Substitutions in a nanobody against a Mycoplasmatota HMA domain-containing protein

The starting design, a 112-residue nanobody, sat against a helix and neighboring strands of its target, an HMA domain-containing protein from Mycoplasmatota, mainly through CDR1 and CDR2. All structures and binding outcomes were computed, not measured. Numbering runs sequentially along each chain.

Target sequence: MPIVYMKLAGINCAGCLTTIESAVYRVGVTHFEYDVAEEKVKIVFEPENVSLDEIIETIHIAGFDTYVTEIIEYKQESDL

Starting nanobody: EVQLVESGGGLVQAGGSLRLSCVASGIILHYHRMAWYRQPPGNERDWVATILLKRIEYADSVKGRFTVSRDNAKNTLYLQMNSLEPEDTATYYCWDAGIEIWGQGTLVTVSS

Co-folded model of the target and the binder:
């Protein structure tokens, strides 16, 4: 499953992360996790269920800008 | 680390065309809300266009003449400017909303 890491701009309220978490789960994200120390979000998703474009858009509609720092794609080699 | 570098500005006759480029490094440009702004000589910086993913919005003054596009393989944002008018003369900047940074700008001069 692909993983995206991002920093979020405009987080200055108590409910901001809850709002973002609800938004990404609503579009079908598999896992949402926030690292307070790094101020960084980890999102895991199935490309068949939701695209990264849709995830970014739902965060933007919720009122936040994103800075995508890393995208990890699923690798399906090496088992052979 | 993060850089935005504009290029493609120059002198062009009224009615002409130019394509500006904004090359990004340190970010994946596709996933950021990006904008073009311009600053006419002696004036404030004016919004021109905004792009996020496939959504593009234009200022009324450039609709139908300017087109924003993006080449993800080159991590480059473009501004195609057609039917240029003397009032389009300005320094053009690209801007990243997520990290709030500007490029250095590229000068466009439209002569009549």
């Amino acid at each position: 499953m692909p993983i995206v890491y991002m920093k979020l701009a405009g987080i200055n309220c108590a409910g901001c992360l809850t709002t973002i978490e609800s938004a990404v789960y609503r579009v079908g994200v598999t896992h949402f996790e926030y690292d307070v120390a790094e101020e960084k979000v980890k999102i895991v998703f199935e490309p068949e269920n939701v695209s990264l474009d849709e995830i970014i858009e739902t965060i933007h509609i919720a009122g936040f800008d994103t800075y995508v720092t890393e995208i990890i794609e699923y690798k399906q080699e090496s088992d052979l | 680390e993060v850089q935005l570098v504009e290029s493609g500005g120059g002198l062009v006759q009224a009615g002409g065309s130019l394509r500006l480029s904004c090359v990004a490094s340190g970010i994946i440009l596709h996933y950021h809300r990006m904008a073009w702004y311009r600053q006419p000589p002696g004036n404030e910086r004016d919004w021109v266009a905004t792009i996020l993913l496939k959504r593009i919005e234009y200022a009324d003054s450039v609709k139908g003449r300017f087109t924003v596009s993006r080449d993800n393989a080159k991590n480059t944002l473009y501004l195609q400017m057609n039917s240029l008018e003397p009032e389009d003369t300005a320094t053009y900047y690209c801007w990243d909303a997520g990290i709030e940074i500007w490029g250095q700008g590229t000068l466009v001069t439209v002569s009549s």

Binder Tyr31 lay against target Leu52, Ile56, Val68 and Ile71, between helix and strands. Binder Leu52 and Leu53 rested on the helix, while binder Ile27, His32 and Ile99 surrounded target Tyr67. Binder Arg33 and Arg55 formed salt bridges with target Asp65 and Glu57, respectively.

1. The Ile27Met, Tyr31Asp and Ala97Tyr candidate looked like a far worse binder than the starting design in the predictions. No reliable pose emerged. Placing a carboxylate in the hydrophobic patch that binder Tyr31 had covered was plausibly costly, although the other substitutions may have contributed.

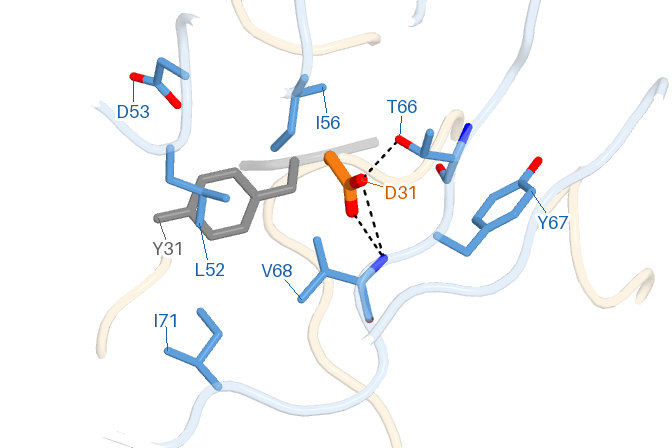
Tyr31Asp near target Leu52, Ile56, Val68 and Ile71, with the old side chain gray, the new one orange and target residues blue. Dashes in these pictures mark polar contacts in a single prediction; the text counts only contacts that most of the models share.

2. Together, Arg33Ser, Leu53Asn and Ile99Leu made for a much worse predicted binder. The complex could not be modelled with confidence. Serine could not replace the salt bridge to target Asp65, and asparagine offered less nonpolar surface to target Ile56; either might have mattered.

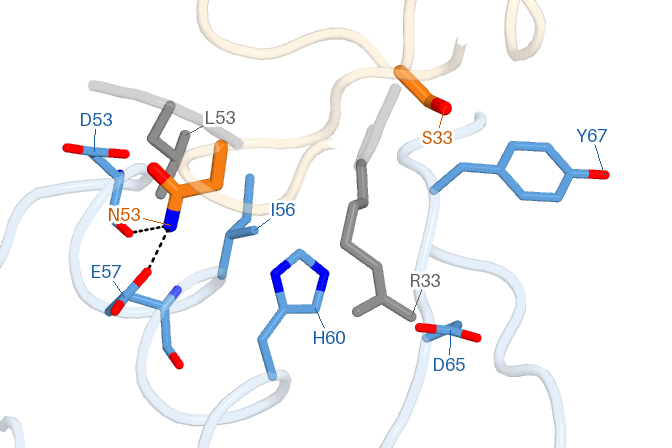
Leu53Asn and Arg33Ser near target Ile56, Glu57, His60 and Asp65.

3. Tyr31Leu, Leu53Tyr and Ile99Asp were predicted to be highly detrimental to binding. The binder's placement became uncertain. All three contact areas had changed at once: the hydrophobic patch lost its ring, the helix faced a bulkier residue, and target Tyr67 faced a charge.

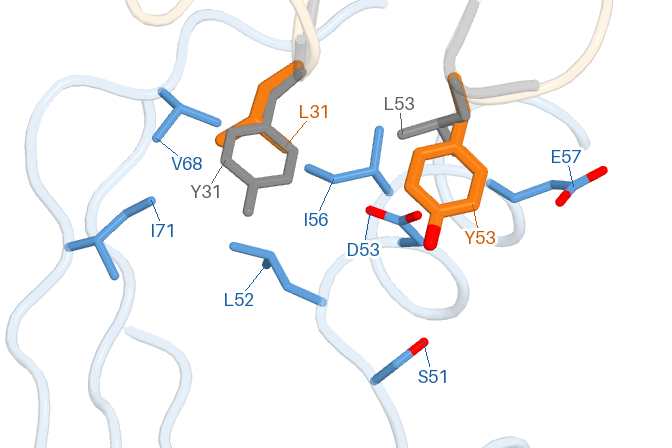
Tyr31Leu and Leu53Tyr, laid onto the earlier pose, near target Leu52, Asp53, Ile56 and Val68.

4. After Leu53His alone, the binder was expected to bind far more loosely. Binder Leu53, in CDR2, had lain across target Asp53, Ile56 and Glu57, but histidine gave no dependable pose. A flat, polar ring probably fitted this helical surface less well than a branched aliphatic chain.

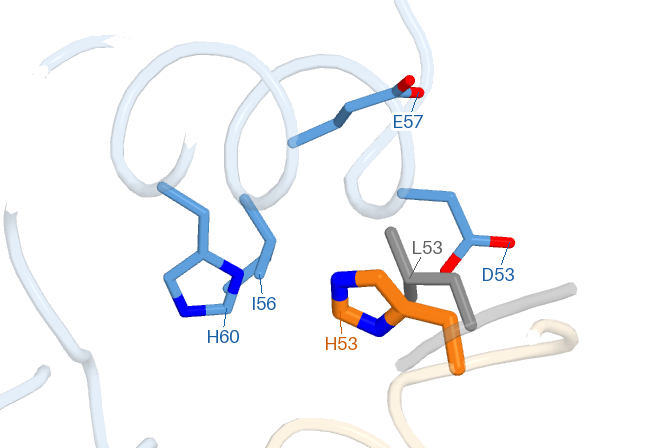
Leu53His near target Asp53, Ile56, Glu57 and His60.

5. The His30Tyr, Ala97Pro and Gly98Asn candidate was predicted to bind neither better nor worse than the starting design, and was not retained. Binder Tyr30 kept the hydrogen bond to target Asp53 and added packing against it. In CDR3, Asn98 settled against target Asp65, while Pro97 made no consistent contact. Binder Ile28 gained a hydrogen bond to the target Val68 backbone as binder His32 lost one, so gains and losses may have cancelled.

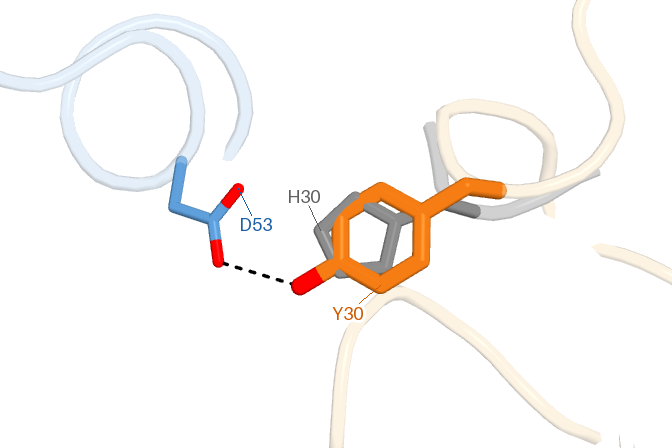
His30Tyr beside target Asp53.

6. His30Tyr, Tyr31Trp and Arg33Lys, all in CDR1, made for a better predicted binder, which became the best design so far. Binder Trp31 kept tyrosine's partners and also reached target Asp53 and Tyr74, while binder Tyr30 again both hydrogen-bonded to and packed against Asp53. Binder Lys33 stayed on target His60 but lacked the salt bridge to Asp65, which binder Ala97 now touched. Binder Ile27 and Ile28 lost their contacts. The indole's wider coverage was a plausible source of the gain, but was not tested alone.

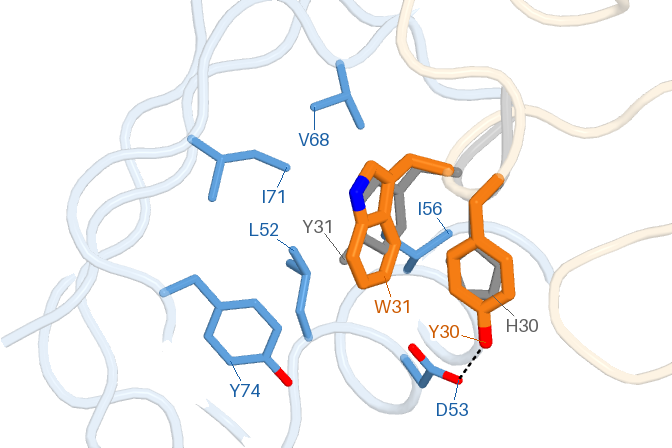
Tyr31Trp and His30Tyr near target Leu52, Asp53, Ile56, Val68, Ile71 and Tyr74.

7. Relative to that design, Trp31Leu, Lys33Arg and Leu53Tyr were computed to be strongly detrimental. No convincing complex formed. Arginine had been accommodated at binder position 33 originally, so the altered packing at positions 31 and 53 was the likelier cause.

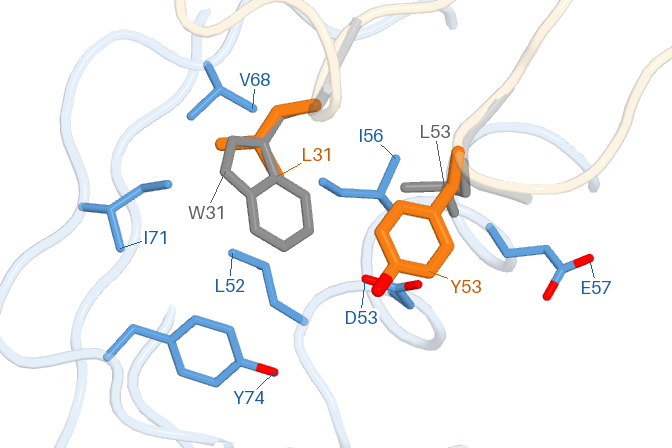
Trp31Leu and Leu53Tyr, laid onto the earlier pose, near target Leu52, Ile56, Glu57 and Ile71.

8. With Trp31Leu alone, the binder was predicted to bind much more loosely. The pose became unreliable without the ring that had stretched from target Leu52 and Ile56 to Ile71 and Tyr74. Hydrophobicity alone seemed insufficient; leucine was probably too small to span the patch.

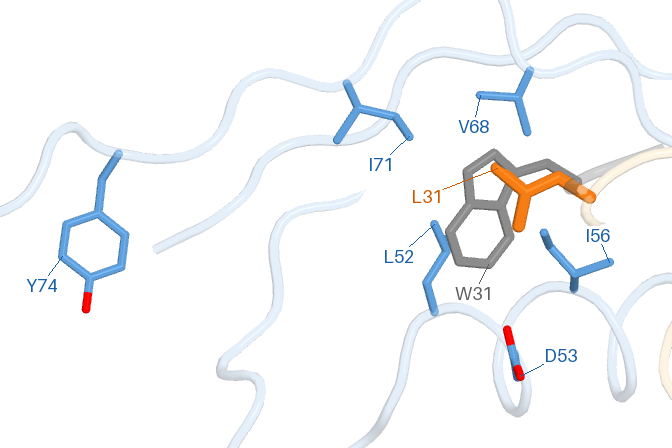
Trp31Leu near target Leu52, Ile56, Val68, Ile71 and Tyr74.

9. The Gly98Ile candidate looked, by prediction, much worse than the best design so far. This CDR3 glycine had only grazed target Ala9, Asp65, Thr66 and Tyr67, yet isoleucine left the pose unresolved. Asparagine had been tolerated here in candidate 5, suggesting that isoleucine's β-branched bulk strained or crowded the loop.

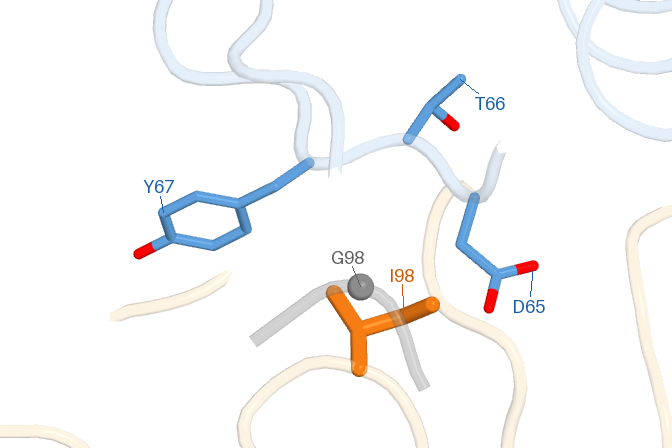
Gly98Ile near target Asp65, Thr66 and Tyr67.

10. Tyr30Phe, Leu53Arg and Gly98Ser made for a considerably worse predicted binder, with no trustworthy pose. Phenylalanine lacked the hydroxyl available for bonding to target Asp53, and arginine replaced a compact contact on the helix with a long, charged chain. Their effects could not be separated from serine's.

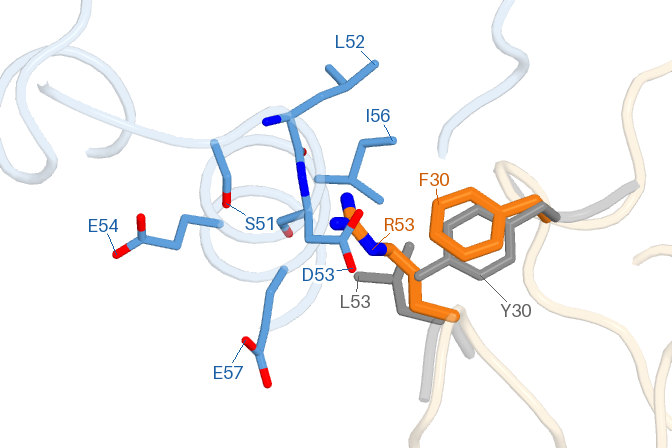
Leu53Arg and Tyr30Phe, laid onto the earlier pose, near target Asp53, Glu54, Ile56 and Glu57.

11. Leu52Val, in CDR2, was predicted to be detrimental to binding. Valine still touched target His60, as leucine had, but binder Lys33 no longer did. The shorter side chain may have given less support to the packing around this histidine.

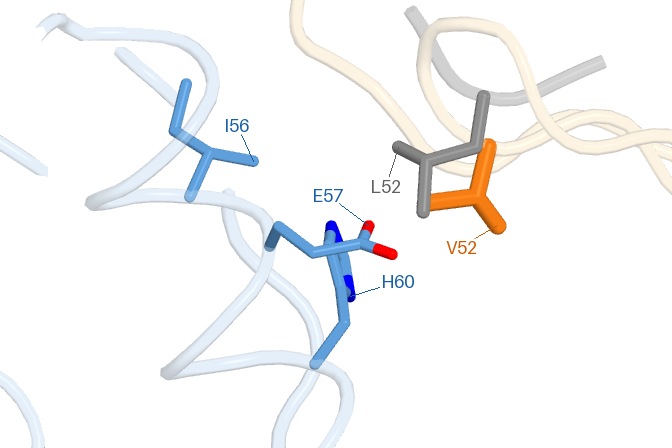
Leu52Val near target Ile56, Glu57 and His60.

12. After Trp31Thr, Lys33Leu and Leu53Lys, the binder was expected to bind far more weakly. It could not be placed reliably. Threonine was presumably too small for the hydrophobic patch, and the other substitutions altered the packing on target His60 and Ile56 simultaneously.

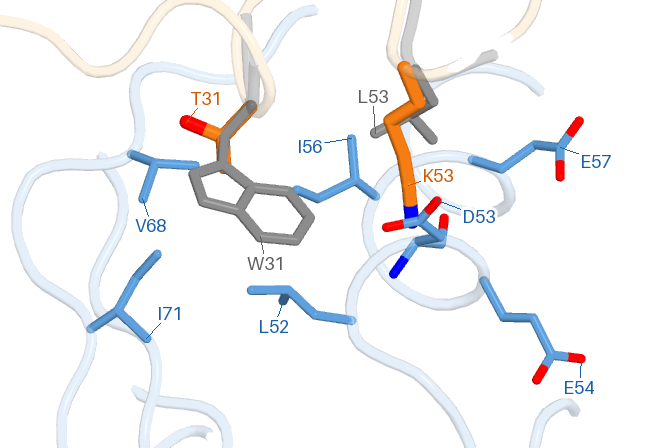
Trp31Thr and Leu53Lys, laid onto the earlier pose, near target Leu52, Ile56, Glu57 and Ile71.

13. The Met34Ile candidate was predicted to be a better binder and became the best design so far. Neither residue at this CDR1 position contacted the target consistently, but neighboring Lys33 gained a salt bridge with target Asp65. The effect was presumably indirect, perhaps through internal packing that repositioned the loop.

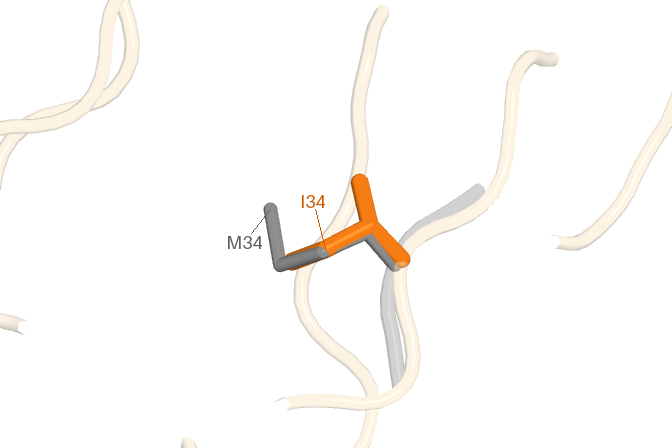
Met34Ile, with no target residue close enough to be drawn.

14. Leu52Asn made for a much poorer predicted binder. Binder Leu52 had rested on target His60, whereas asparagine yielded no credible pose. Together with the milder loss for valine, this suggested that the position needed both nonpolar character and leucine's reach.

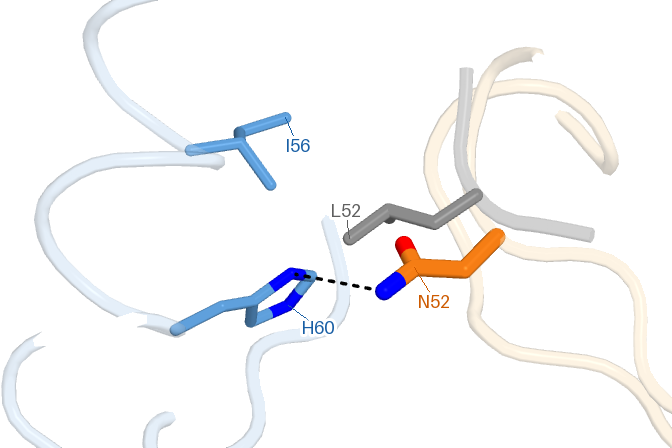
Leu52Asn near target Ile56 and His60.

15. Leu53Phe was computed to be severely detrimental to binding. Phenylalanine nevertheless retained leucine's contacts with target Asp53, Ile56 and Glu57, and binder Asn72 gained a hydrogen bond to the target Leu80 backbone. The contacts did not explain the loss, although, as with histidine, a ring may have fitted poorly.

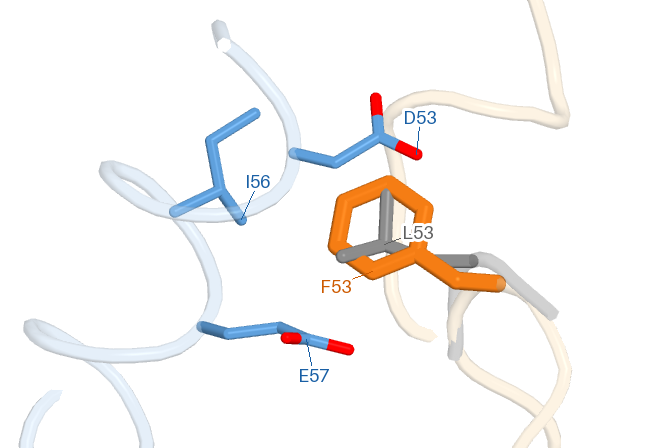
Leu53Phe near target Asp53, Ile56 and Glu57.

16. Following Leu52Arg, Gly98Arg and Ile99Leu, the binder was predicted to bind far less tightly. No well-defined pose remained. Long, charged side chains had replaced both the leucine on target His60 and the glycine beside target Asp65 to Tyr67, and either could have disrupted the fit.

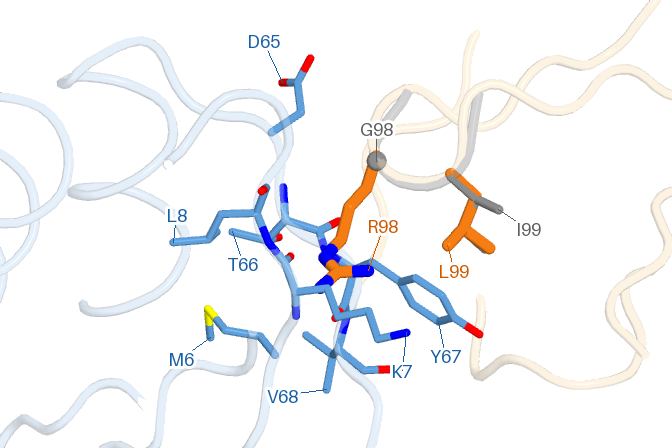
Gly98Arg and Ile99Leu, laid onto the earlier pose, near target Asp65, Thr66 and Tyr67.

17. The Ile99Ala candidate looked like a better binder in the predictions and became the best design so far. Alanine preserved this CDR3 contact with target Tyr67, and binder Val2 and Ile27 now packed on that ring too. Removing bulk may have let these residues close around it.

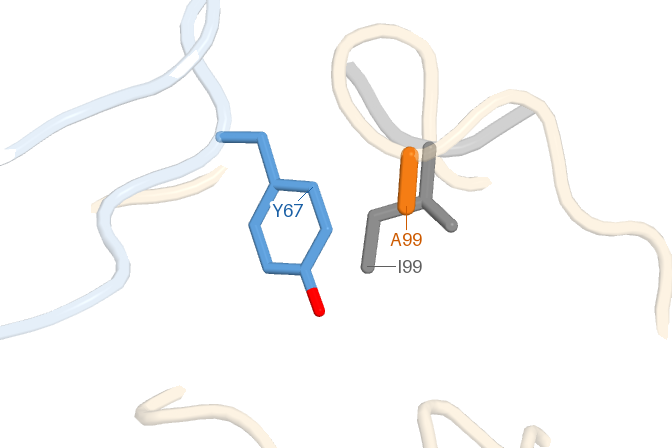
Ile99Ala beside target Tyr67.

18. Leu52Gly, Leu53Asn and Lys54Asn made for a far worse predicted binder. These CDR2 positions had contacted the target helix and, through Lys54, target Leu80; afterwards the pose was indeterminate. Losing both leucines probably removed too much nonpolar surface.

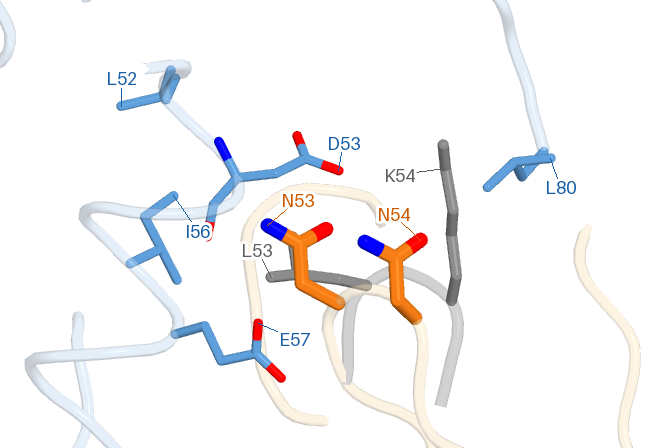
Leu53Asn and Lys54Asn, laid onto the earlier pose, near target Asp53, Ile56, Glu57 and Leu80.

Candidate 17 was the best overall, carrying His30Tyr, Tyr31Trp, Arg33Lys, Met34Ile and Ile99Ala. It had a confidently modelled interface and was predicted to bind far better than the starting design.

Final nanobody: EVQLVESGGGLVQAGGSLRLSCVASGIILYWHKIAWYRQPPGNERDWVATILLKRIEYADSVKGRFTVSRDNAKNTLYLQMNSLEPEDTATYYCWDAGAEIWGQGTLVTVSS

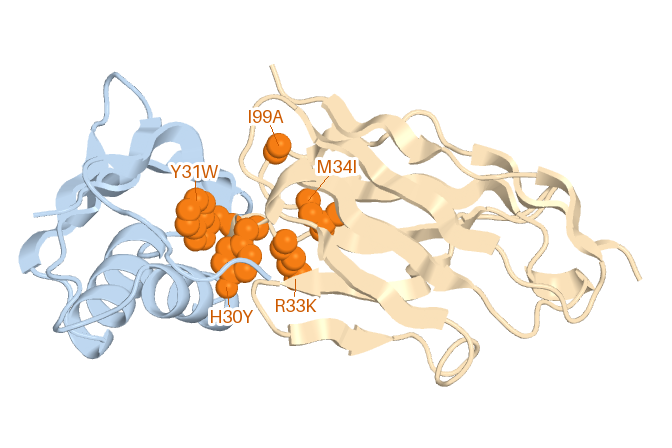
The final complex, with the target pale blue, the binder pale orange and side chains differing from the start as orange spheres.

For this target, the predictions favored a large aromatic residue at binder position 31, covering target Leu52, Ile56, Val68 and Ile71, and leucines at binder positions 52 and 53, against target His60 and Ile56 on the helix. Around these, the preferred design placed a hydrogen-bonding ring at position 30 for target Asp53, and basic residues at 33 and 55 for target Asp65 and Glu57. Isoleucine was favored at position 34, away from the interface, as was a small residue at 99, alongside binder Val2, Ile27 and His32 on target Tyr67. The predictions argued against smaller, nonaromatic residues at binder position 31, shorter or polar ones at 52, rings at 53 and isoleucine at 98. Charged residues at 53 also fared poorly despite the nearby target acids, although they were tested only in combination.